# Design review: a minibinder against anti-sigma F factor

Target, anti-sigma F factor from Bacillota: MDNFMELKVNAVAENEAFVRNTVAAFCAEADPSAEMIGDIKTAVSEAISNCIVHAYKNKGGVAVIKATLSGGAVHIEITDNGGGIADIEKAREAYFTTDAAGERAGIGFTIMEAFMDELRVENNAAGGLSVFMDKKLA

Starting binder, 90 residues: MIVSVYVDKDNNIVLIEARDDDGEFWNSIKMKLESFENLVSELAKKLDAVTKDDLEEAVEEAEKSDVVFDDFDDSGEDKEEIDGIKIKIK

Computed backbone of the complex, before any changes:
Amino acid sequence: MDNFMELKVNAVAENEAFVRNTVAAFCAEADPSAEMIGDIKTAVSEAISNCIVHAYKNKGGVAVIKATLSGGAVHIEITDNGGGIADIEKAREAYFTTDAAGERAGIGFTIMEAFMDELRVENNAAGGLSVFMDKKLA
Amino acid sequence: MIVSVYVDKDNNIVLIEARDDDGEFWNSIKMKLESFENLVSELAKKLDAVTKDDLEEAVEEAEKSDVVFDDFDDSGEDKEEIDGIKIKIK
Repeated sequence: MDNFMELKVNAVAENEAFVRNTVAAFCAEADPSAEMIGDIKTAVSEAISNCIVHAYKNKGGVAVIKATLSGGAVHIEITDNGGGIADIEKAREAYFTTDAAGERAGIGFTIMEAFMDELRVENNAAGGLSVFMDKKLA
Repeated sequence: MIVSVYVDKDNNIVLIEARDDDGEFWNSIKMKLESFENLVSELAKKLDAVTKDDLEEAVEEAEKSDVVFDDFDDSGEDKEEIDGIKIKIK
């Protein structure tokens, strides 16, 4: 049985804690360790912060957070309508170059990848960015 | 602010929407009914003046209704005003 949630919020700093805490509370059904919850909170905070700062430039906009519990793992998708990233591969490598326009997004992706088992990043059909993260909880 | 609570009994899904007094949508969450217990505390914190008991009562009342959770983004915009359990927040 797949449990799910879909959260739509205004992507502003005031909602960051609500997003990460709601995803963490959703994951509680799988009885994850405190370390796993901490990892999920960190990754979700980075993903929503990318929506707030990079996608929407601190002006707000809709972020959609989908989470599914399946097979002892959580699958998280965070989506914005902010215009995407022209070169995702370069943005994900930007941590190694201090001058690249996408370097702050790349730091966030590095953190997400460090705390989750899988990270996939795509420009979506609406013109924004979709971030997919997976983590085994059991 | 108006909080609307809908339950689709056939699929065991809860939808909670928050709108300002002008009716502008600003937040929603859709979840399996079985997840509501795990999420209710965070939702009550976010909604501020709405308690866990208020949300729980609204879900129980909404379960008594025949609500259809068709997508709202194209043909269903006007349908949503008929069915939800509303909690008015000062």

The site combines a target strand edge with the helix beside it. The binder's third strand pairs with that edge through backbone hydrogen bonds from S28, K30 and K32 to target K8, E6 and F4, respectively. Its first helix lies against the target helix, where L39 meets target T22, A25 and F26, and L43 and K46 cover target F18.

All structures and changes in binding here are computed, and none has been checked by measurement. Each mutant is built on the incumbent, the best design so far, and compared with it. Residues belong to the binder unless labelled as the target's.

## Mutant 1

K32→T + K46→H + K79→V gives much lower predicted affinity. In the incumbent, K32 rests on target N3 and F4, K46 hydrogen-bonds to target N15 and covers target F18, and loop residue K79 has no lasting contact. The mutant cannot be placed reliably, so the loss cannot be traced to a particular lysine.

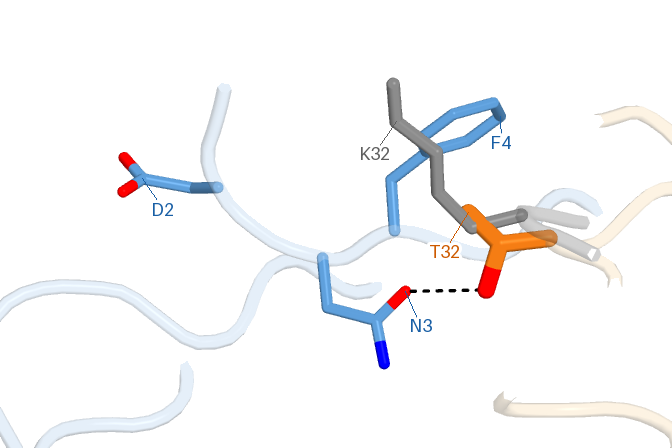
K32→T beside target D2, N3 and F4, with the old side chain gray, the new one orange and target residues blue. Each close-up shows one of several predicted models, with close polar atoms joined by dashes; only those that persist from model to model count as bonds in the text.

## Mutant 2

With I13→F + E34→L + S35→N + E42→Q, predicted affinity is far lower. Replacing E34 removes a like charge near target E29, but the other edits alter I13 on target F4, S35 at target N3 and E42 on target N21. No dependable binding mode emerges, and any electrostatic relief appears to be outweighed.

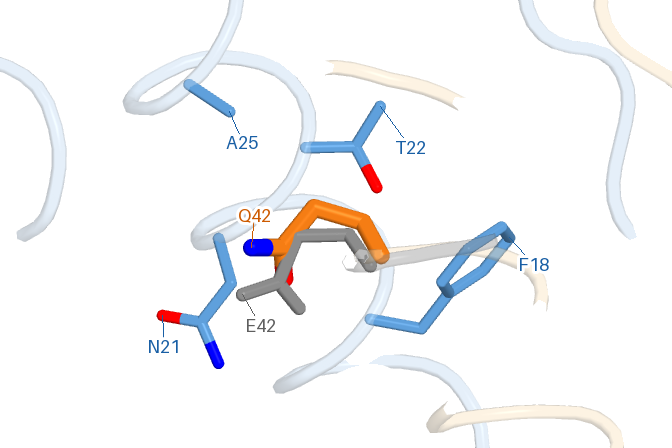
E42→Q with target F18, N21, T22 and A25.

## Mutant 3

K30→L + L39→N + E42→N + K46→L leaves predicted affinity about the same, and the incumbent stays. The binder shifts: N39 trades hydrophobic packing for a hydrogen bond to target E29, N42 only grazes target A25, and L46 covers target F18, N21 and T22. L30 keeps its backbone bond to target E6.

Strand pairing is gained between W26 and target N10 but lost between K32 and target F4, and L43 leaves target F18. These exchanges may roughly cancel.

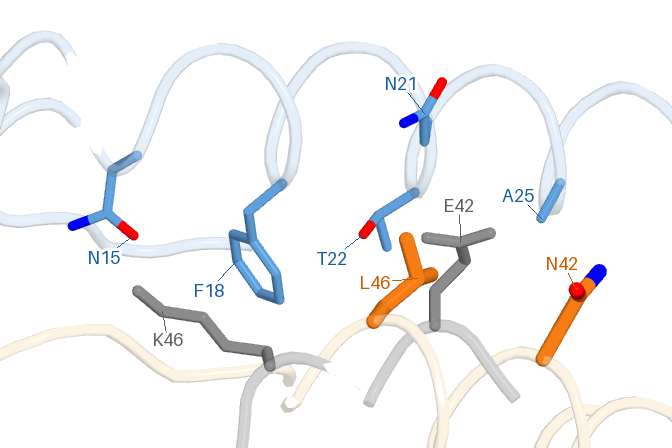
K46→L + E42→N with target N15, F18, N21, T22 and A25.

## Mutant 4

Predicted affinity drops steeply for S28→E + S35→L + L39→I, and the complex is left uncertain. Leucine cannot reproduce the side-chain hydrogen bonding of S35, previously directed at target N3. Isoleucine branches closer to the backbone than L39 and may fit target T22, A25 and F26 less well. Neither effect is separable from the new charge on the pairing strand.

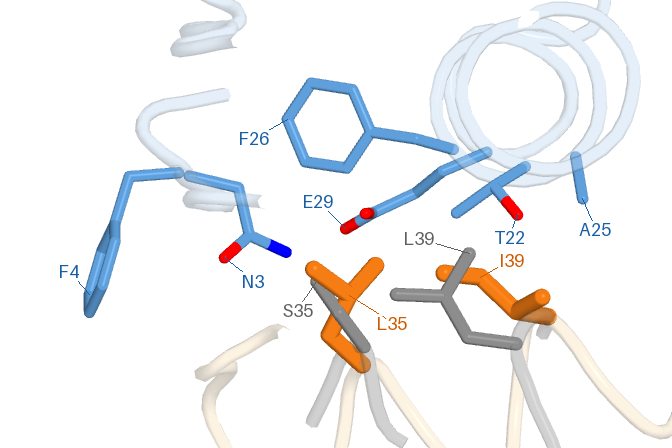
L39→I + S35→L near target N3, T22, A25 and F26.

## Mutant 5

I13→M + N27→H + N38→Y has far lower predicted affinity. I13 and N27 originally lie against target F4 and V9, while N38 skims target A25 and E29. Longer or bulkier replacements could crowd these spots, but there is no trustworthy placement to show it.

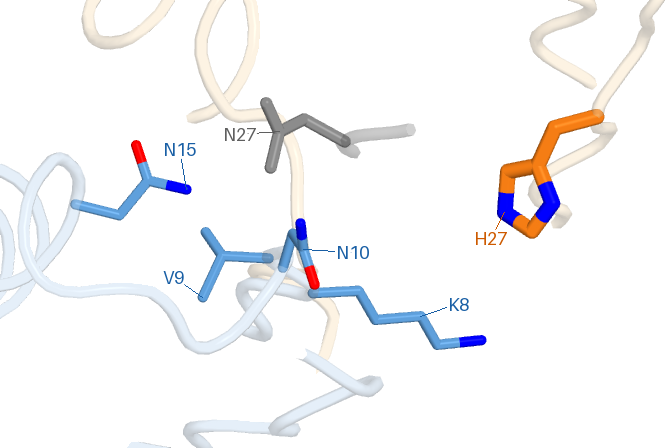
N27→H laid onto the incumbent's pose, near target K8, V9, N10 and N15.

## Mutant 6

For K32→R + E42→Q + K46→R, predicted affinity is lower. R46 adds a salt bridge to target E14, and Q42 stays on target N21. R32 hydrogen-bonds to the backbone of target D2 but gives up backbone pairing with target F4, while M31 leaves target M5. The new polar contacts seem not to repay a looser fit along the strand.

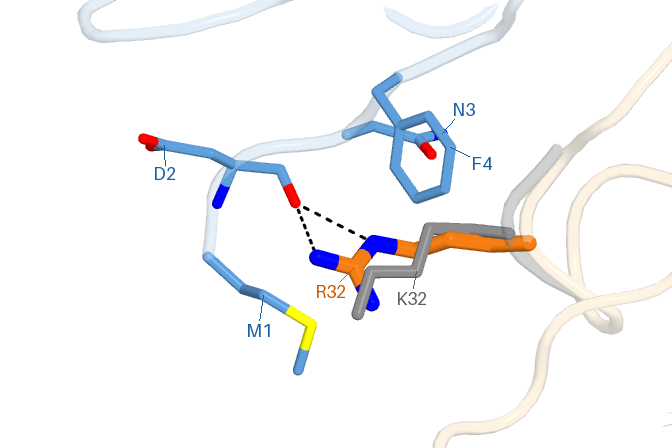
K32→R beside target M1, D2, N3 and F4.

## Mutant 7

I13→T + N27→D + K30→M + L39→I sends predicted affinity much lower, with no reliable complex. Threonine offers less nonpolar surface where I13 meets target F4, and aspartate brings a charge beside hydrophobic target V9. Both are plausible costs, though the side chains of K30 on target F4 and L39 on the target helix also change.

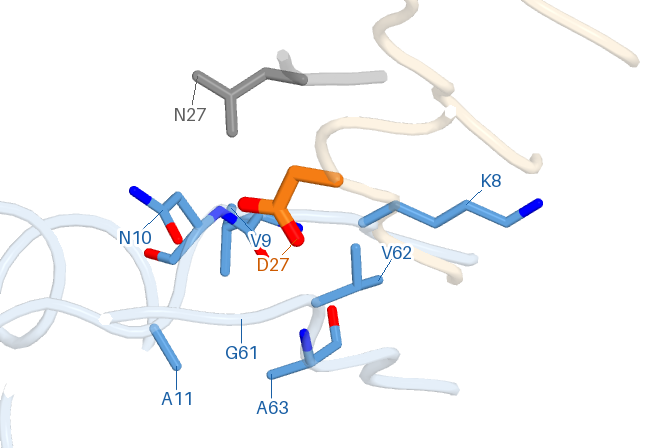
N27→D superimposed on the incumbent's pose, near target K8, V9 and N10.

## Mutant 8

Predicted affinity is far lower with W26→S + I29→T + S35→F. W26 has only a glancing contact with target K8, whereas I29 sits against target L7 and S35 hydrogen-bonds to target N3. A more polar strand and a large ring replacing serine could each hurt, but the mutant's position is too uncertain to tell.

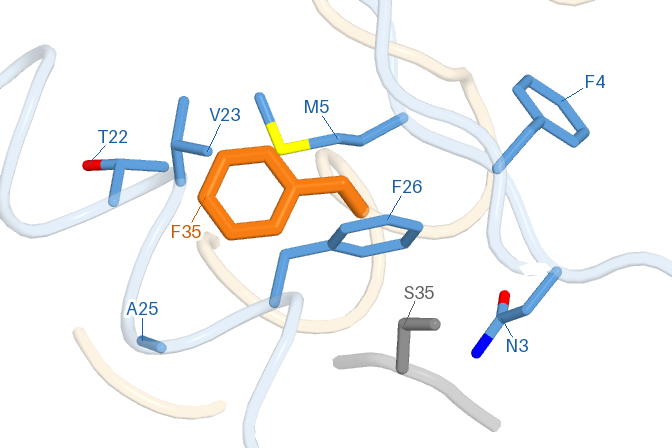
S35→F laid onto the incumbent's pose, near target N3, F4, M5 and F26.

## Mutant 9

N27→F + K32→T + S35→T gives higher predicted affinity and becomes the incumbent. Where N27 meets only target V9, F27 reaches target L7, V9 and F18, bridging nonpolar surfaces on the strand and helix. T32 keeps the backbone bond to target F4 and adds a hydrogen bond to target N3. T35 now bonds to the backbone of target F4 and touches target F26.

Elsewhere, I29 and L39 gain target M5 and F25 gains target V9, while I13 leaves target F4. Fuller hydrophobic packing is a likely explanation, though no edit is isolated. K32→T, also in mutant 1, is evidently acceptable in this company.

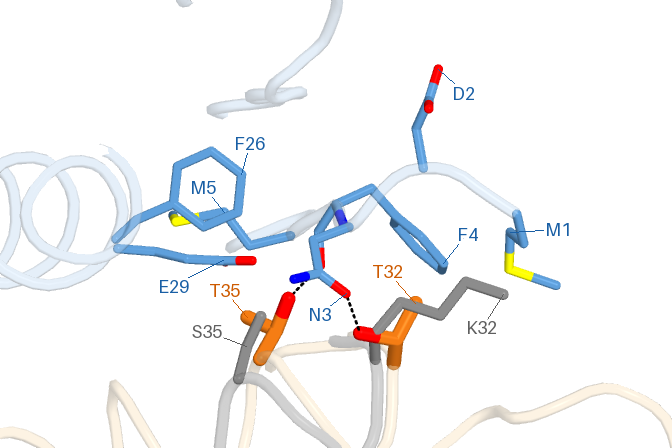
K32→T + S35→T with target N3, F4, M5 and F26.

## Mutant 10

Against the new incumbent, F25→N + I29→N + L39→M + K46→S has much lower predicted affinity and no well-defined binding mode. Asparagines replace hydrophobic side chains lying along target M5, L7, K8 and V9, serine is probably too short to cover target F18, and methionine reshapes the contact with target F26. Lost nonpolar coverage is a reasonable inference.

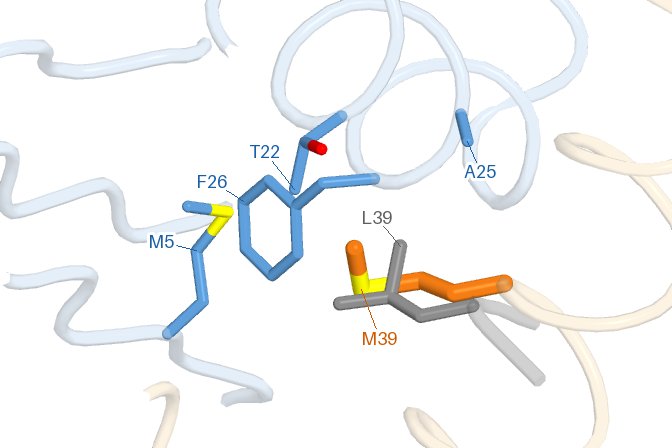
L39→M among target M5, T22, A25 and F26.

## Mutant 11

With N11→L + W26→L + F69→L + D83→E, predicted affinity is higher, and all four edits carry forward. Position 11 brushes target M1 before and after, position 26 remains marginal at target V9 and N10, and loop positions 69 and 83 have no steady partner. F25 even loses target V9. The contacts do not explain this gain.

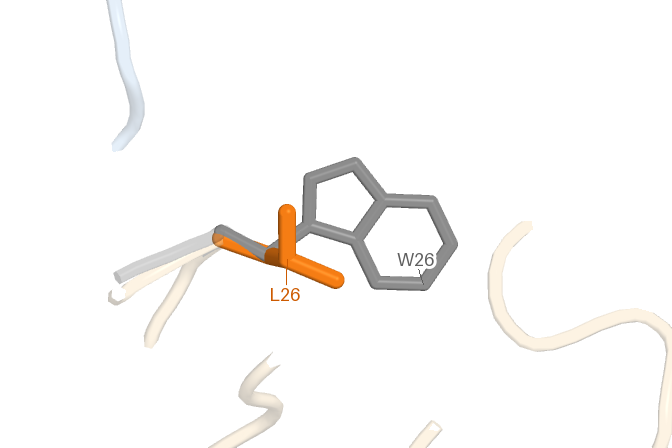
W26→L, with no target residue close enough to draw.

## Mutant 12

E34→L + N38→I + L39→F + E42→D lowers predicted affinity sharply. All four lie in the first helix, where E34 touches target N3 and N38 is peripheral. Phenylalanine may overfill the space L39 occupies between target M5, T22, A25 and F26, and aspartate may fall short of target N21. Without a credible pose, both remain conjectures.

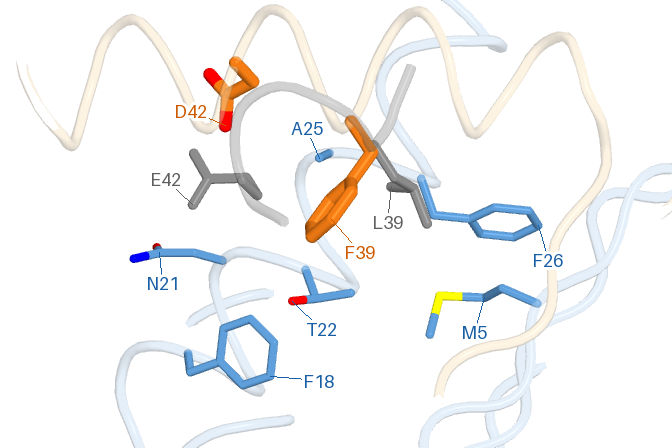
L39→F + E42→D facing target M5, N21, T22, A25 and F26.

## Mutant 13

Predicted affinity for S28→F + K30→M + L39→T + K46→L is much lower, and no convincing complex forms. S28 and K30 pair with target K8 and E6 through the backbone, which these substitutions need not break directly. Threonine shrinks the side chain facing target F26, and leucine cannot keep the K46 hydrogen bond to target N15. Disturbing strand and helix together may be too much.

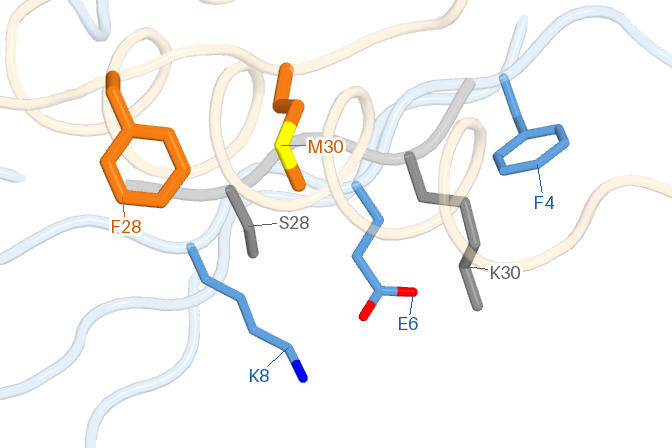
K30→M + S28→F overlaid on the incumbent's pose, beside target F4, E6 and K8.

## Mutant 14

L11→W + N12→M + K30→H + E42→Q yields far lower predicted affinity. L11 and N12 only graze target M1, while K30 lies across target F4 and E6, and E42 meets target N21. Histidine lacks the flexible stem and dependable positive charge that may suit lysine to these neighbours, but the mutant's placement is unresolved.

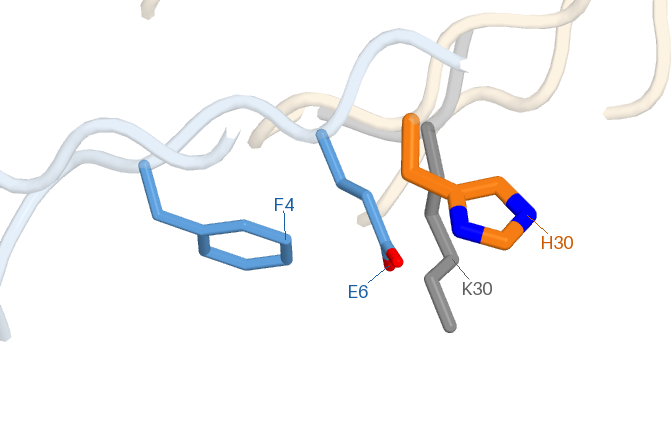
K30→H beside target F4 and E6.

## Mutant 15

Y6→I + N38→S + K46→H raises predicted affinity, making this the incumbent. S38 turns a glancing contact into a hydrogen bond and packing with target E29. H46 stays on target F18 without the bond to target N15, and first-strand position 6 remains outside the interface.

I13 regains target F4, S75 makes a backbone hydrogen bond to target K8, and E77 reaches target V62, while T35 loses its bond to target F4. The gain may come from S38, the broader footprint or both. Like K32→T, K46→H shows that an edit from mutant 1 can be acceptable in another combination.

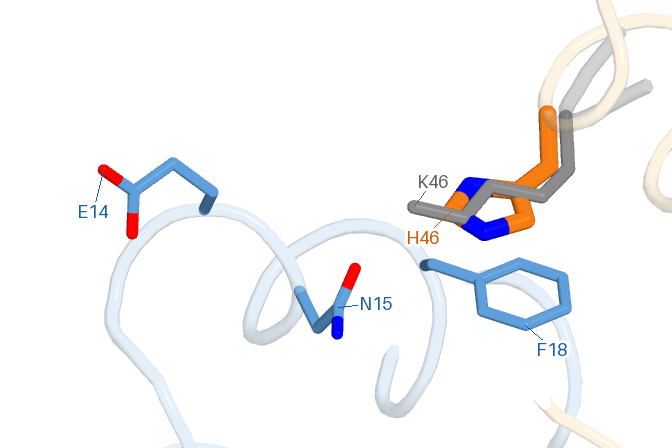
K46→H with target E14, N15 and F18.

## Mutant 16

For E17→I + S65→K + D66→N, predicted affinity is lower. These second-strand and loop positions make no persistent target contact before or after. K30 gains packing with target E6, but I13, I29 and S75 lose target F4, M5 and K8, respectively. An indirect effect on the binder's shape or charge is possible.

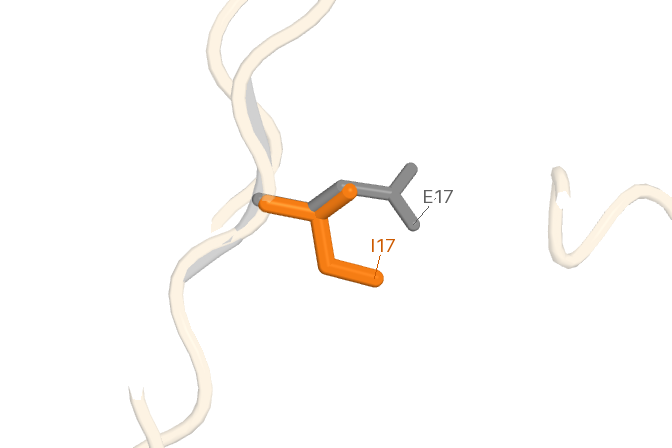
E17→I, with no target residue within drawing range.

## Mutant 17

F25→L + F27→L + K30→R + H46→A makes predicted affinity far lower, leaving no reliable placement. Three rings disappear: F25 from target K8, F27 from target L7, V9 and F18, and H46 from target F18. Thinner coverage there is a plausible cause, although arginine in place of K30 beside target F4 may contribute.

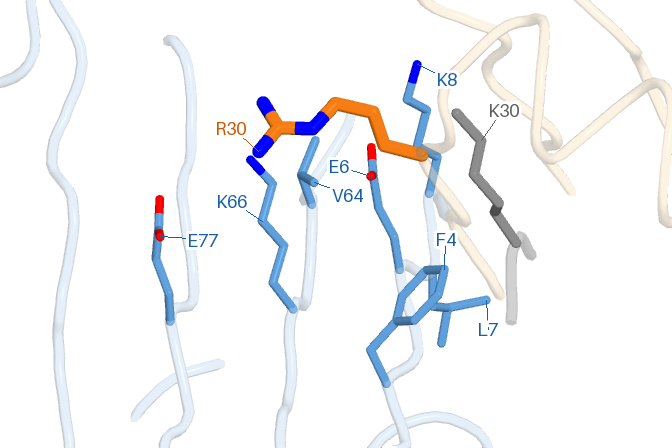
K30→R laid onto the incumbent's pose, near target F4, E6, L7 and K8.

## Mutant 18

Predicted affinity is lower with D10→E + D70→A + F72→E. None of these loop positions engages the target steadily in either form. E34 gains target N3, but I29, S75 and E77 lose target M5, K8 and V62, respectively. The edits at 70 and 72 may unsettle the neighbouring loop contacts.

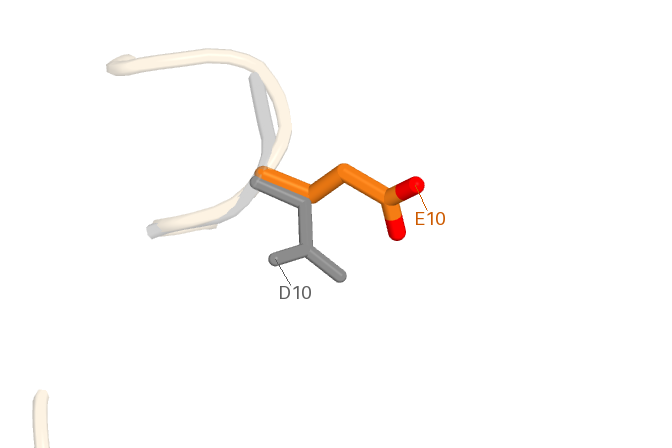
D10→E, with no target residue near enough to show.

## Mutant 19

S65→K + F72→E + E80→N also has lower predicted affinity. The edited loop residues again lack stable target contacts. K30 gains packing and a salt bridge with target E6, but D74 loses its salt bridge to target K8 and E77 leaves target V62. Sharing F72→E with mutant 18 suggests that F72 supports this loop, though it is never changed alone.

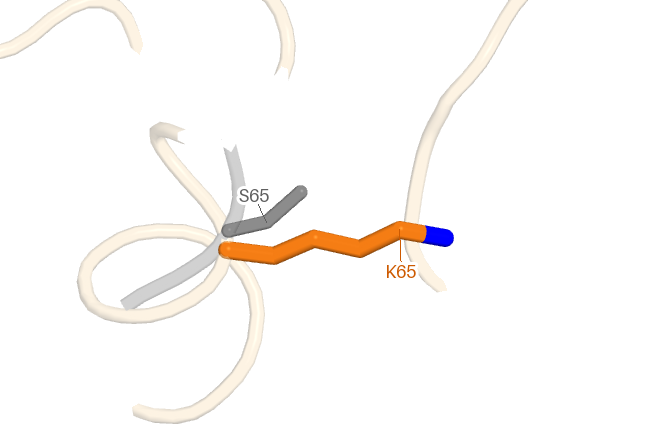
S65→K, with no target residue close enough to appear.

## The resulting design

Mutant 15 is the best overall, with far higher predicted affinity than the start. It carries Y6→I + N11→L + W26→L + N27→F + K32→T + S35→T + N38→S + K46→H + F69→L + D83→E, and its interface is modelled with confidence.

Final binder: MIVSVIVDKDLNIVLIEARDDDGEFLFSIKMTLETFESLVSELAKHLDAVTKDDLEEAVEEAEKSDVVLDDFDDSGEDKEEIEGIKIKIK

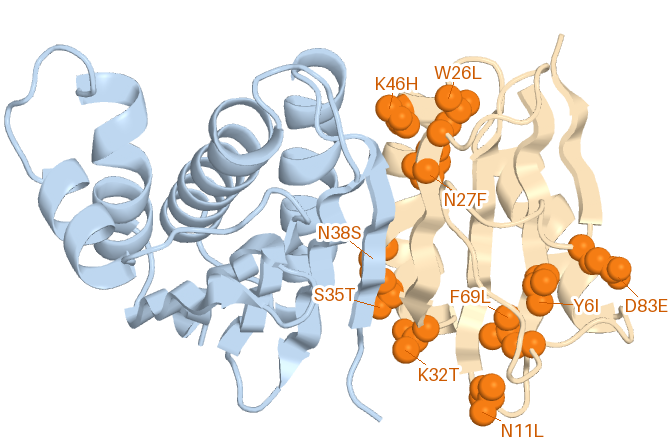
The whole final complex, with the target pale blue, the binder pale orange and side chains that differ from the start as orange spheres.

## What this target wants from a binder

The predictions favor a paired strand backed by hydrophobic side chains. Positions 28 and 30 supply backbone bonds to target K8 and E6, I29 and M31 cover target M5, and I13 meets target F4. An aromatic at 27 spans target L7, V9 and F18. Compact threonines suit 32 and 35, beside target N3 and F26.

On the helix, the favored arrangement has leucine at 39 against target M5, T22, A25 and F26, with L43 and H46 over target F18. A small hydrogen-bond donor at 38 meets target E29, and E42 rests on target N21. Loop residues D74, S75 and E77 extend the interface to target K8 and V62.

The predictions disfavor combinations that make 29 polar, put bulk at 35, strip the rings from 25, 27 and 46, or make 72 acidic. Replacing L39 breaks even only with a shifted pose, and an added salt bridge does not ensure higher predicted affinity. Because every mutant combines edits, these preferences are firmer for the combinations than for any single residue.